Tuning a minibinder against an Algoriphagus DUF4174 protein

This site on a DUF4174 domain-containing protein from Algoriphagus mixes two kinds of chemistry: tryptophan, methionine and proline lie among charged and polar side chains, many of them on loops. A binder has to cover the nonpolar groups without paying too much to strip water from their neighbours.

Target sequence: MKAFVLLIYLFIMVPDPAKTIEDYKWEKRIVITNFDNEKLDAFLEGKERSIEERKLLFVEFEHDEYIRNTLQDEIDPAGFLETVTQKSPTAEWVLIGLDGGVKASGKRKDFSLDAIFHLIDQMPMRQSEIDHPNSL

Starting minibinder, 70 residues: MTERERELAKKREPLRLFARYLIDKGPREDAELAARFFRYPSAEEFLEALSEEDRERFKRLFEAFWAAGA

Predicted structure:
């Protein structure tokens, strides 16, 4: 019996499973992107404070392939990708609210971080976040 | 409390923000229920202190609020 079989058994004691959209419910709003030839970083540059204030997590795909997420968490990519592809065959991004529901989606040409910020700012829980910061 | 209620109690910040929303904008009876949140040191103790009827009402309000796109 090869040593690889023993090593496989040792991995049975694995830490907490990779995170899904459900694990971020009530904690993060999520933007999932699946662009062809554009990197997400170009859209995020200079907006780091605005992103953090709105509790935004970005999960980046390219050609249906998981690239990374902005918290550098261990995630299970399948459910995140499925949320984009099930929305429509041509959707290239989605916004998921704190409740885990899709709030917006579209093609790359319609992707605007400022528009996403504006949409989030209309949400009742965003108003409560602004009015009652957890600094005290 | 059920296991689902215990998982909810671990989400203190979302519950605090929701309680503030109800106090600020909810009808009087919902605001009065939500105000009790701040009389306890933890969300678990708050939820445990509620009658079964009030706990179920608070849970329904919370879930409905978030499902409506909050």
């Amino acid at each position: 019996m090869k040593a690889f079989v023993l090593l496989i058994y040792l991995f049975i004691m694995v830490p907490d499973p990779a995170k899904t959209i459900e694990d971020y419910k009530w904690e993060k709003r999520i933007v999932i992107t699946n662009f062809d030839n554009e990197k997400l970083d170009a859209f995020l540059e200079g907006k780091e404070r605005s992103i953090e204030e709105r509790k935004l997590l970005f999960v980046e795909f390219e050609h249906d392939e998981y690239i990374r997420n902005t918290l550098q968490d261990e995630i299970d990519p399948a459910g995140f990708l499925e949320t984009v592809t099930q929305k429509s065959p041509t959707a290239e991004w989605v916004l998921i609210g704190l409740d885990g529901g899709v709030k917006a989606s579209g093609k790359r040409k319609d992707f605007s971080l400022d528009a996403i910020f504006h949409l989030i700012d209309q949400m009742p829980m965003r108003q409560s976040e602004i009015d009652h910061p957890n600094s005290l | 409390m059920t296991e689902r209620e215990r998982e909810l109690a671990k989400k203190r910040e979302p519950l605090r923000l929701f309680a503030r929303y109800l106090i600020d904008k909810g009808p009087r009876e919902d605001a009065e229920l939500a105000a009790r949140f701040f009389r306890y040191p933890s969300a678990e103790e708050f939820l445990e202190a509620l009658s079964e009827e009030d706990r179920e009402r608070f849970k329904r309000l919370f879930e409905a609020f978030w499902a409506a796109g909050a």

All structures and changes in binding described here come from computation, not from experiment. Each mutant is compared with the template, the best design up to that point. Residues belong to the binder unless marked as the target's.

1. In helix 1, F18 grazes target M125 and Y21 rests against target P124. What does F18L+Y21H do?

Prediction: The mutant is expected to bind more weakly, so the starting design remains the template. No reliable bound arrangement emerges. Shrinking both side chains may cost packing at the interface or within the binder, but neither mutation can be blamed alone.

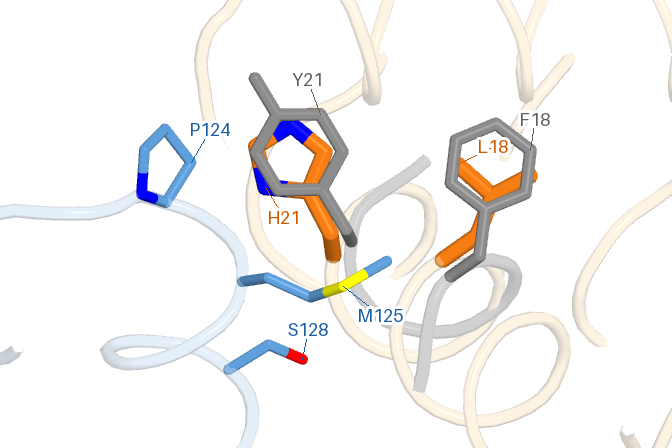
F18L+Y21H beside target P124, M125 and S128, with old side chains in gray, new ones in orange and target residues in blue. Each close-up shows one of several predicted models, with close polar atoms joined by dashes; the text goes by what most predictions agree on, which may be fewer bonds.

2. A70, in the terminal loop, lies at the fringe of target M123, P124 and M125. Does adding a hydroxyl through A70S matter?

Prediction: The mutation is predicted to be tolerated, with binding about the same, and is not kept. S70 makes a backbone-to-backbone hydrogen bond with target L98 and also bonds to the backbone of target D99, while the backbones of G69 and target M125 pair up. These bonds may only repay the cost of displacing water.

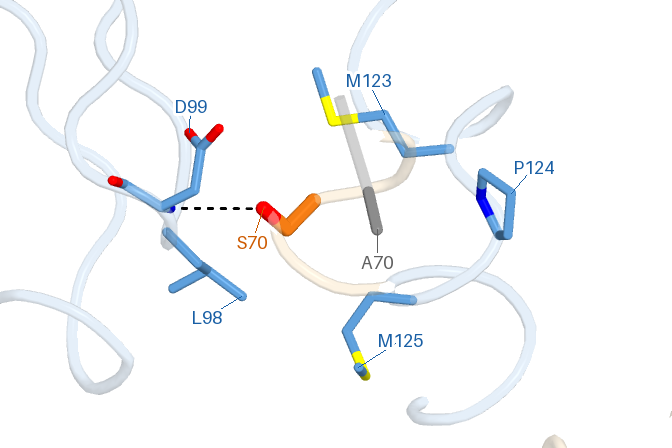
A70S with target L98, D99, M123, P124 and M125.

3. F62, in helix 4, lies against target W26. How does F62Y fare?

Prediction: The modelled interface deteriorates, and F62 stays. The mutant cannot be placed with confidence. Since tyrosine adds only a hydroxyl, that group may be crowded or lack a polar partner.

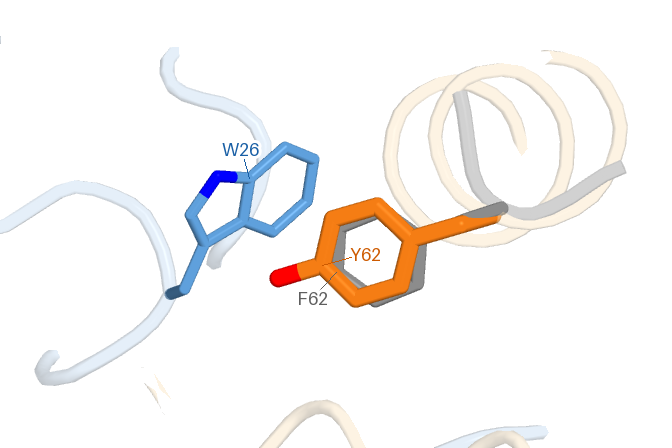
F62Y near target W26, with the mutant laid onto the template's pose.

4. L17, in helix 1, contacts target M125, S128 and E129, and its backbone hydrogen-bonds to that serine. W66, in helix 4, touches target W26, L98, D99 and M125. What follows from L17Q+W66Y?

Prediction: Weaker binding is expected, and the template stands. The complex is too uncertain to show new contacts. Both mutations bring polar groups near target M125, a plausible cost, though their effects cannot be separated.

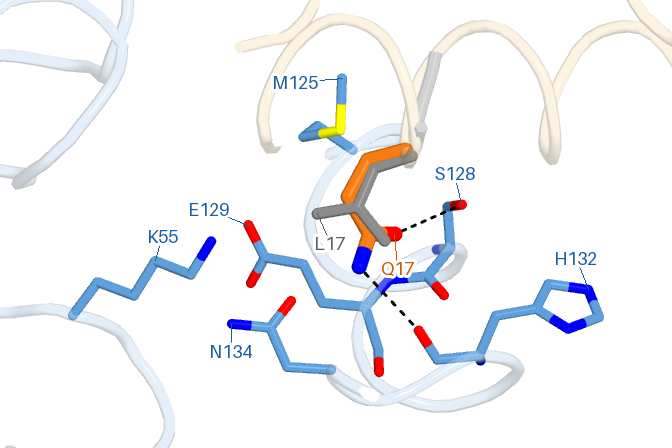
L17Q with target K55, M125, S128, E129, H132 and N134.

5. K11, in helix 1, leans on target W26, which W66 also touches along with target L98, D99 and M125. What is the effect of K11L+W66F?

Prediction: This mutant is predicted to bind far more tightly and becomes the template. L11 and F66 both meet target W26. F66 gives up target L98, keeps target D99 and M125, and hydrogen-bonds through its backbone to target K103. Elsewhere, binder K25 bonds to target Q127 and the A70 backbone to target R29, while E13 loses its packing against target N134. Leucine probably suits the tryptophan ring better than charged lysine does, and phenylalanine may fit more easily, but the credit belongs to the pair.

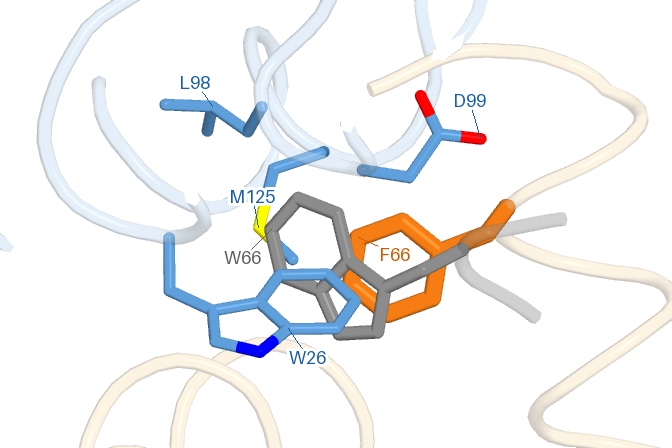
W66F with target W26, L98, D99 and M125.

6. L11 now covers target W26, and L17 still meets target M125, S128 and E129. What happens with L11A+L17H?

Prediction: The pair is predicted to be severely damaging and is dropped. With no dependable model of the complex, the explanation is tentative: alanine offers the tryptophan less surface, and histidine puts a polar ring where leucine fitted.

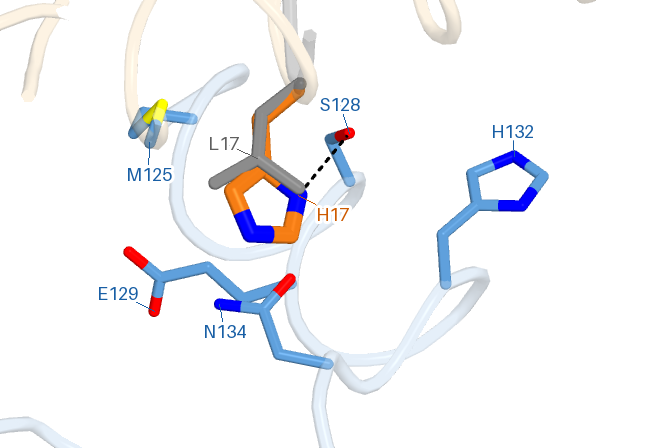
L17H with target M125, S128, E129, H132 and N134.

7. R20 lies against target H132, one helical turn from where L17 touches target M125, S128 and E129. How does L17Y+R20Y compare?

Prediction: The mutant is predicted to bind more weakly, leaving the template unchanged. Both tyrosines keep their predecessors' partners, so the contacts do not explain the loss.

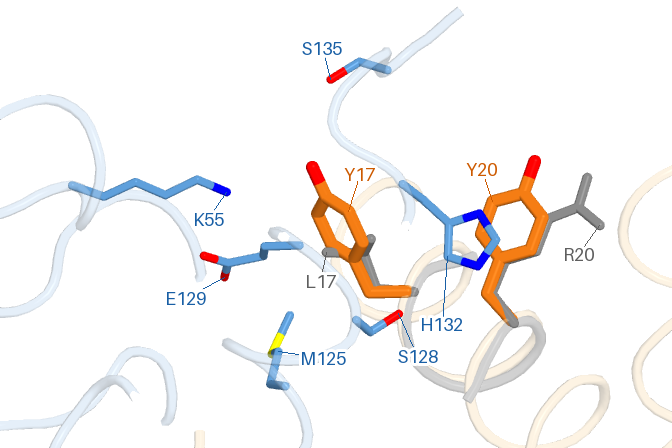
L17Y+R20Y with target K55, M125, S128, E129, H132 and S135.

8. L17 and Y21 together line the target helix bearing P124, M125, S128 and E129. What comes of L17K+Y21M?

Prediction: Computed binding is much weaker, and neither mutation is retained. The binder's placement is unresolved. A lysine charge beside target M125 could be costly, although methionine at binder position 21 may contribute too.

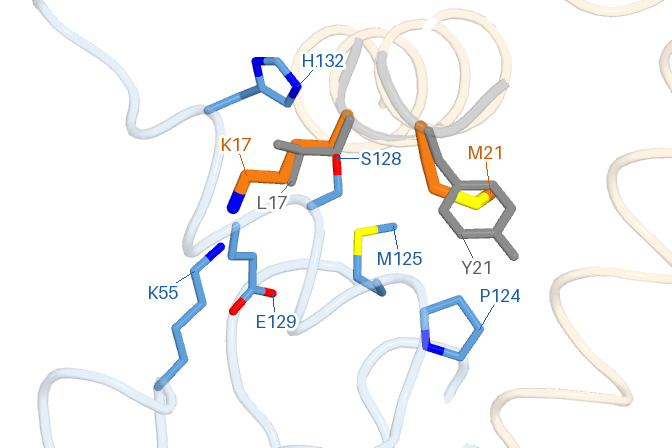
L17K+Y21M laid onto the template's pose, with target K55, P124, M125, S128, E129 and H132.

9. R16, in helix 1, hydrogen-bonds to the backbone of target H132, and Y21 contacts target P124. What does R16S+Y21L change?

Prediction: The modelled interface deteriorates sharply, so the template holds. L21 still meets target P124, while S16 bonds to target S135 and touches both it and target L136. R12 also reaches target L136, L17 reaches target S135, and E13 forms a salt bridge with target K55. These additions apparently cannot replace the arginine's hydrogen bond, the ring at position 21, or both.

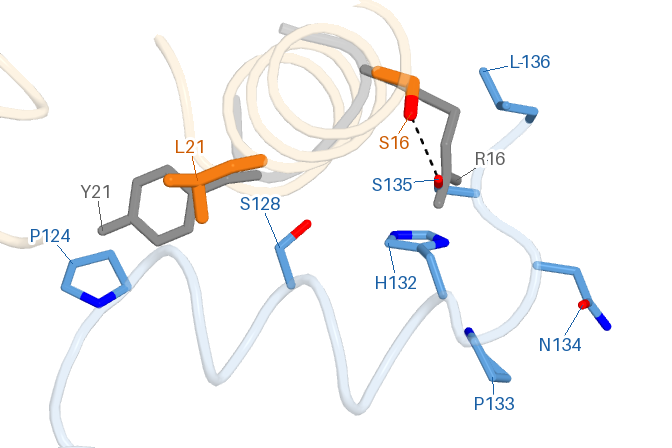
R16S+Y21L with target P124, S128, H132, P133, N134, S135 and L136.

10. With R20 against target H132 and Y21 against target P124, how does R20H+Y21H perform?

Prediction: The pair is predicted to be advantageous and joins the template. H20 keeps the contact with target H132, H21 only brushes target P124 and S128, and E13 settles against target N134 again. Pairing histidine rings may help, but the contacts offer no clear cause. Y21H also appeared in mutant 1, a reminder that a double mutant gives no verdict on either member.

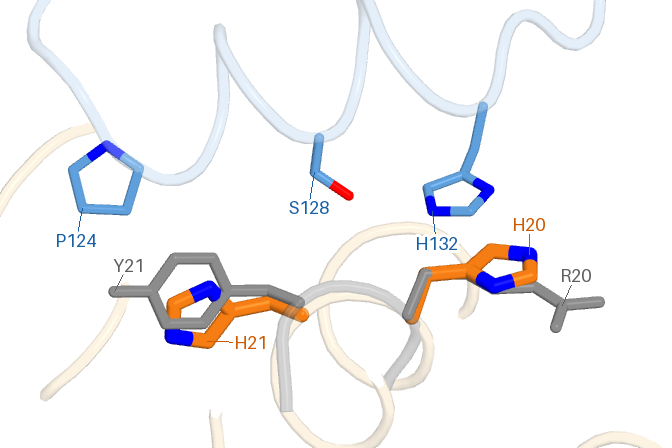
R20H+Y21H with target P124, S128 and H132.

11. P14, in helix 1, touches target W26, while F65, in helix 4, covers target P124 and M125. What results from P14A+F65E?

Prediction: Binding is expected to weaken, and the pair is set aside. A14 still contacts target W26, but E65 scarcely reaches target P124 and loses the methionine. H20 gains a hydrogen bond to target H132 and H21 closes on target P124, while E3 comes near the like-charged target D23. Trading nonpolar cover for a carboxylate is a likely cost, though P14A may share the blame.

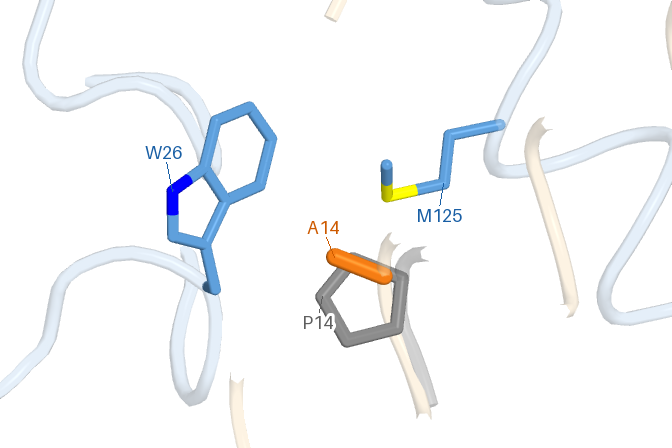
P14A with target W26 and M125.

12. L17 continues to contact target M125, S128 and E129. What does L17Y do on its own?

Prediction: The mutation is predicted to be damaging, and leucine stays. Y17 keeps the same partners and backbone hydrogen bond, and E13 gains a salt bridge with target K55. The contacts leave the loss unexplained, but the bulky ring may fit less well than leucine, which would also agree with mutant 7.

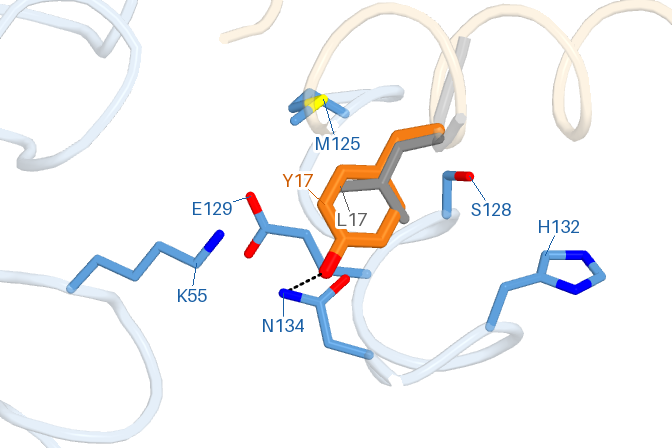
L17Y with target K55, M125, S128, E129, H132 and N134.

13. A70 now touches target M125, and its backbone hydrogen-bonds to target R29. What is the effect of A70N?

Prediction: The modelled interface improves, and N70 enters the template. It gives up the bond to target R29, lies against target P124 and M125, and hydrogen-bonds to that methionine's backbone. Asparagine may have the reach to combine packing with bonding, which serine did not do on the starting template.

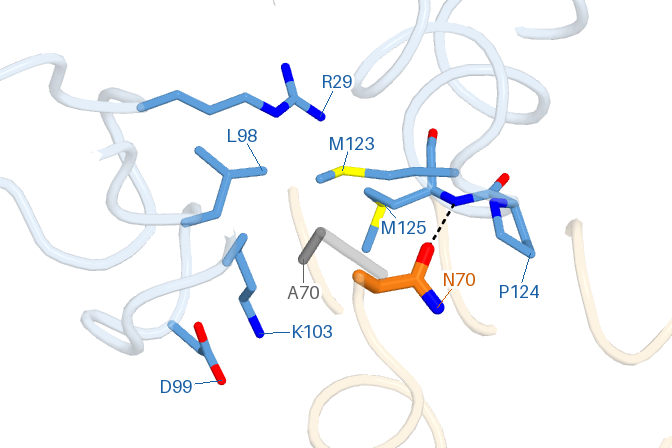
A70N with target R29, L98, D99, K103, M123, P124 and M125.

14. In helix 1, L11 sits against target W26, and E13 only skims target K55 and N134. How does L11Y+E13I turn out?

Prediction: The mutant is predicted to bind far more weakly and is discarded. Y11 touches and hydrogen-bonds to target W26. I13 and L17 contact target L136, while R16 and H20 engage target S135. However, the bonds from R16 to target H132 and from F66 to target K103 disappear, suggesting that the pair shifts the interface into a poorer fit.

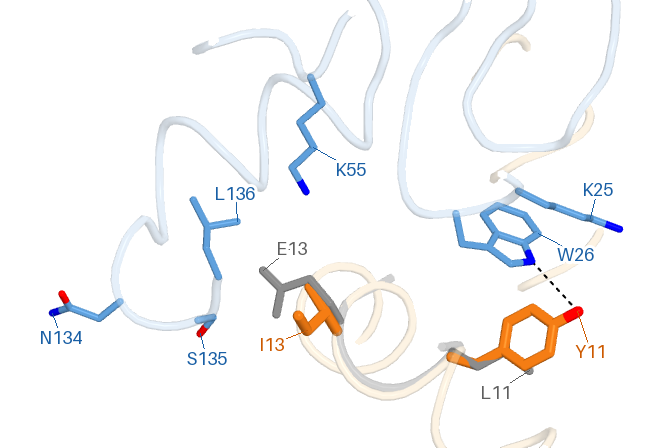
L11Y+E13I with target K25, W26, K55, N134, S135 and L136.

15. E13 lies at the edge of target K55 and N134, while N70 contacts target P124 and M125 and bonds to the latter's backbone. What follows from E13D+N70R?

Prediction: A large loss of binding is computed, and the template is kept. D13 forms a salt bridge with target K55, but R70 makes only glancing contact with target K103, M123 and P124. Losing the asparagine's interactions may outweigh the bridge, though neither mutation is tested alone.

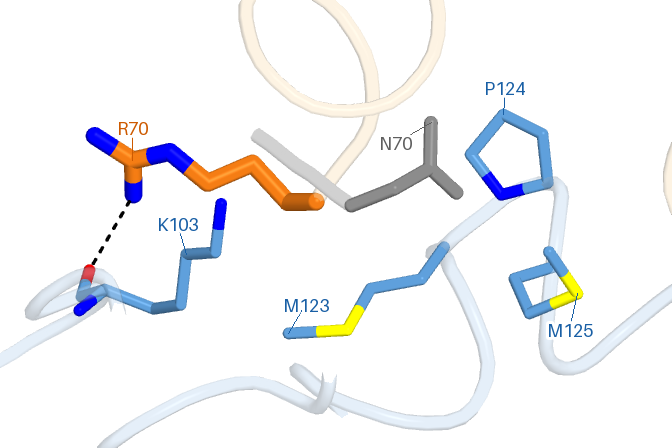
N70R with target K103, M123, P124 and M125.

16. F65 spans target P124 and M125. What does F65T do?

Prediction: The mutation is predicted to be highly damaging, so F65 remains. T65 touches target P124 but loses target M125. H21 closes on target P124, while the hydrogen bonds from K10 to the backbone of target D23 and from F66 to target K103 are lost. As mutant 11 also suggests, the phenyl ring probably helps seat the binder over the methionine.

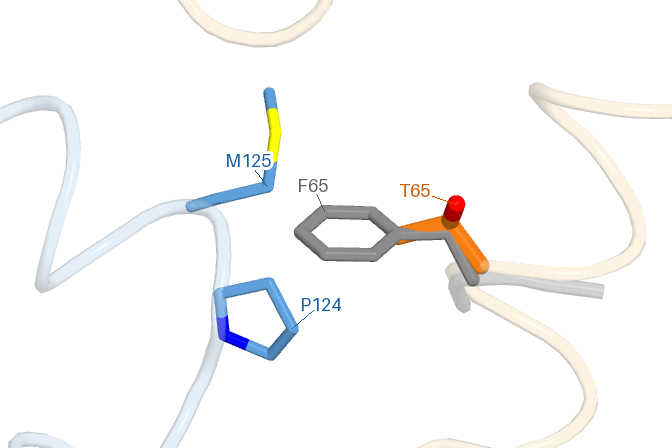
F65T with target P124 and M125.

The best design is mutant 13, which carries K11L+R20H+Y21H+W66F+A70N. It is predicted to bind far more tightly than the start, and its interface is modelled with confidence.

Final sequence: MTERERELAKLREPLRLFAHHLIDKGPREDAELAARFFRYPSAEEFLEALSEEDRERFKRLFEAFFAAGN

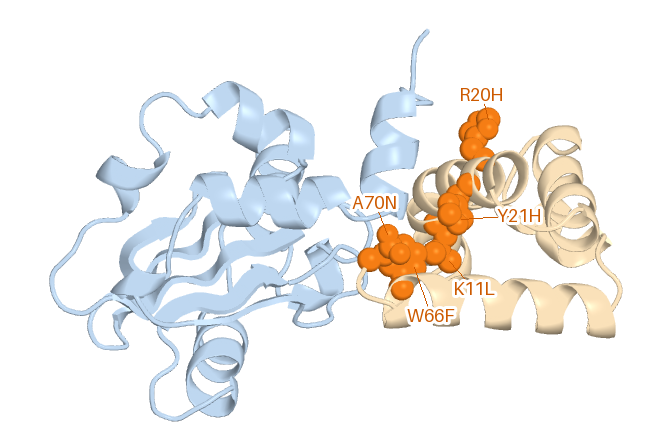
The final complex, with the target in pale blue, the binder in pale orange and side chains that differ from the start as orange spheres.

The predictions favor nonpolar cover for target W26, supplied by L11, P14, F62 and F66, and for the patch around target P124 and M125, supplied by L17, F65 and F66. Single mutations support leucine over tyrosine at 17, phenylalanine over tyrosine at 62, and phenylalanine over threonine at 65. L11 and F66 are supported as a pair.

Around this core, the predictions favor polar side chains that reach the target's backbone: N70 at target M125 and, less certainly, R16 at target H132. Histidines at 20 and 21 are favored together. They argue against small or charged residues at 65 and, on the evidence of double mutants only, polar or charged residues at 17. Salt bridges to target K55 and added contacts with target S135 and L136 are poor guides, since the mutants that gain them are all predicted to bind more weakly.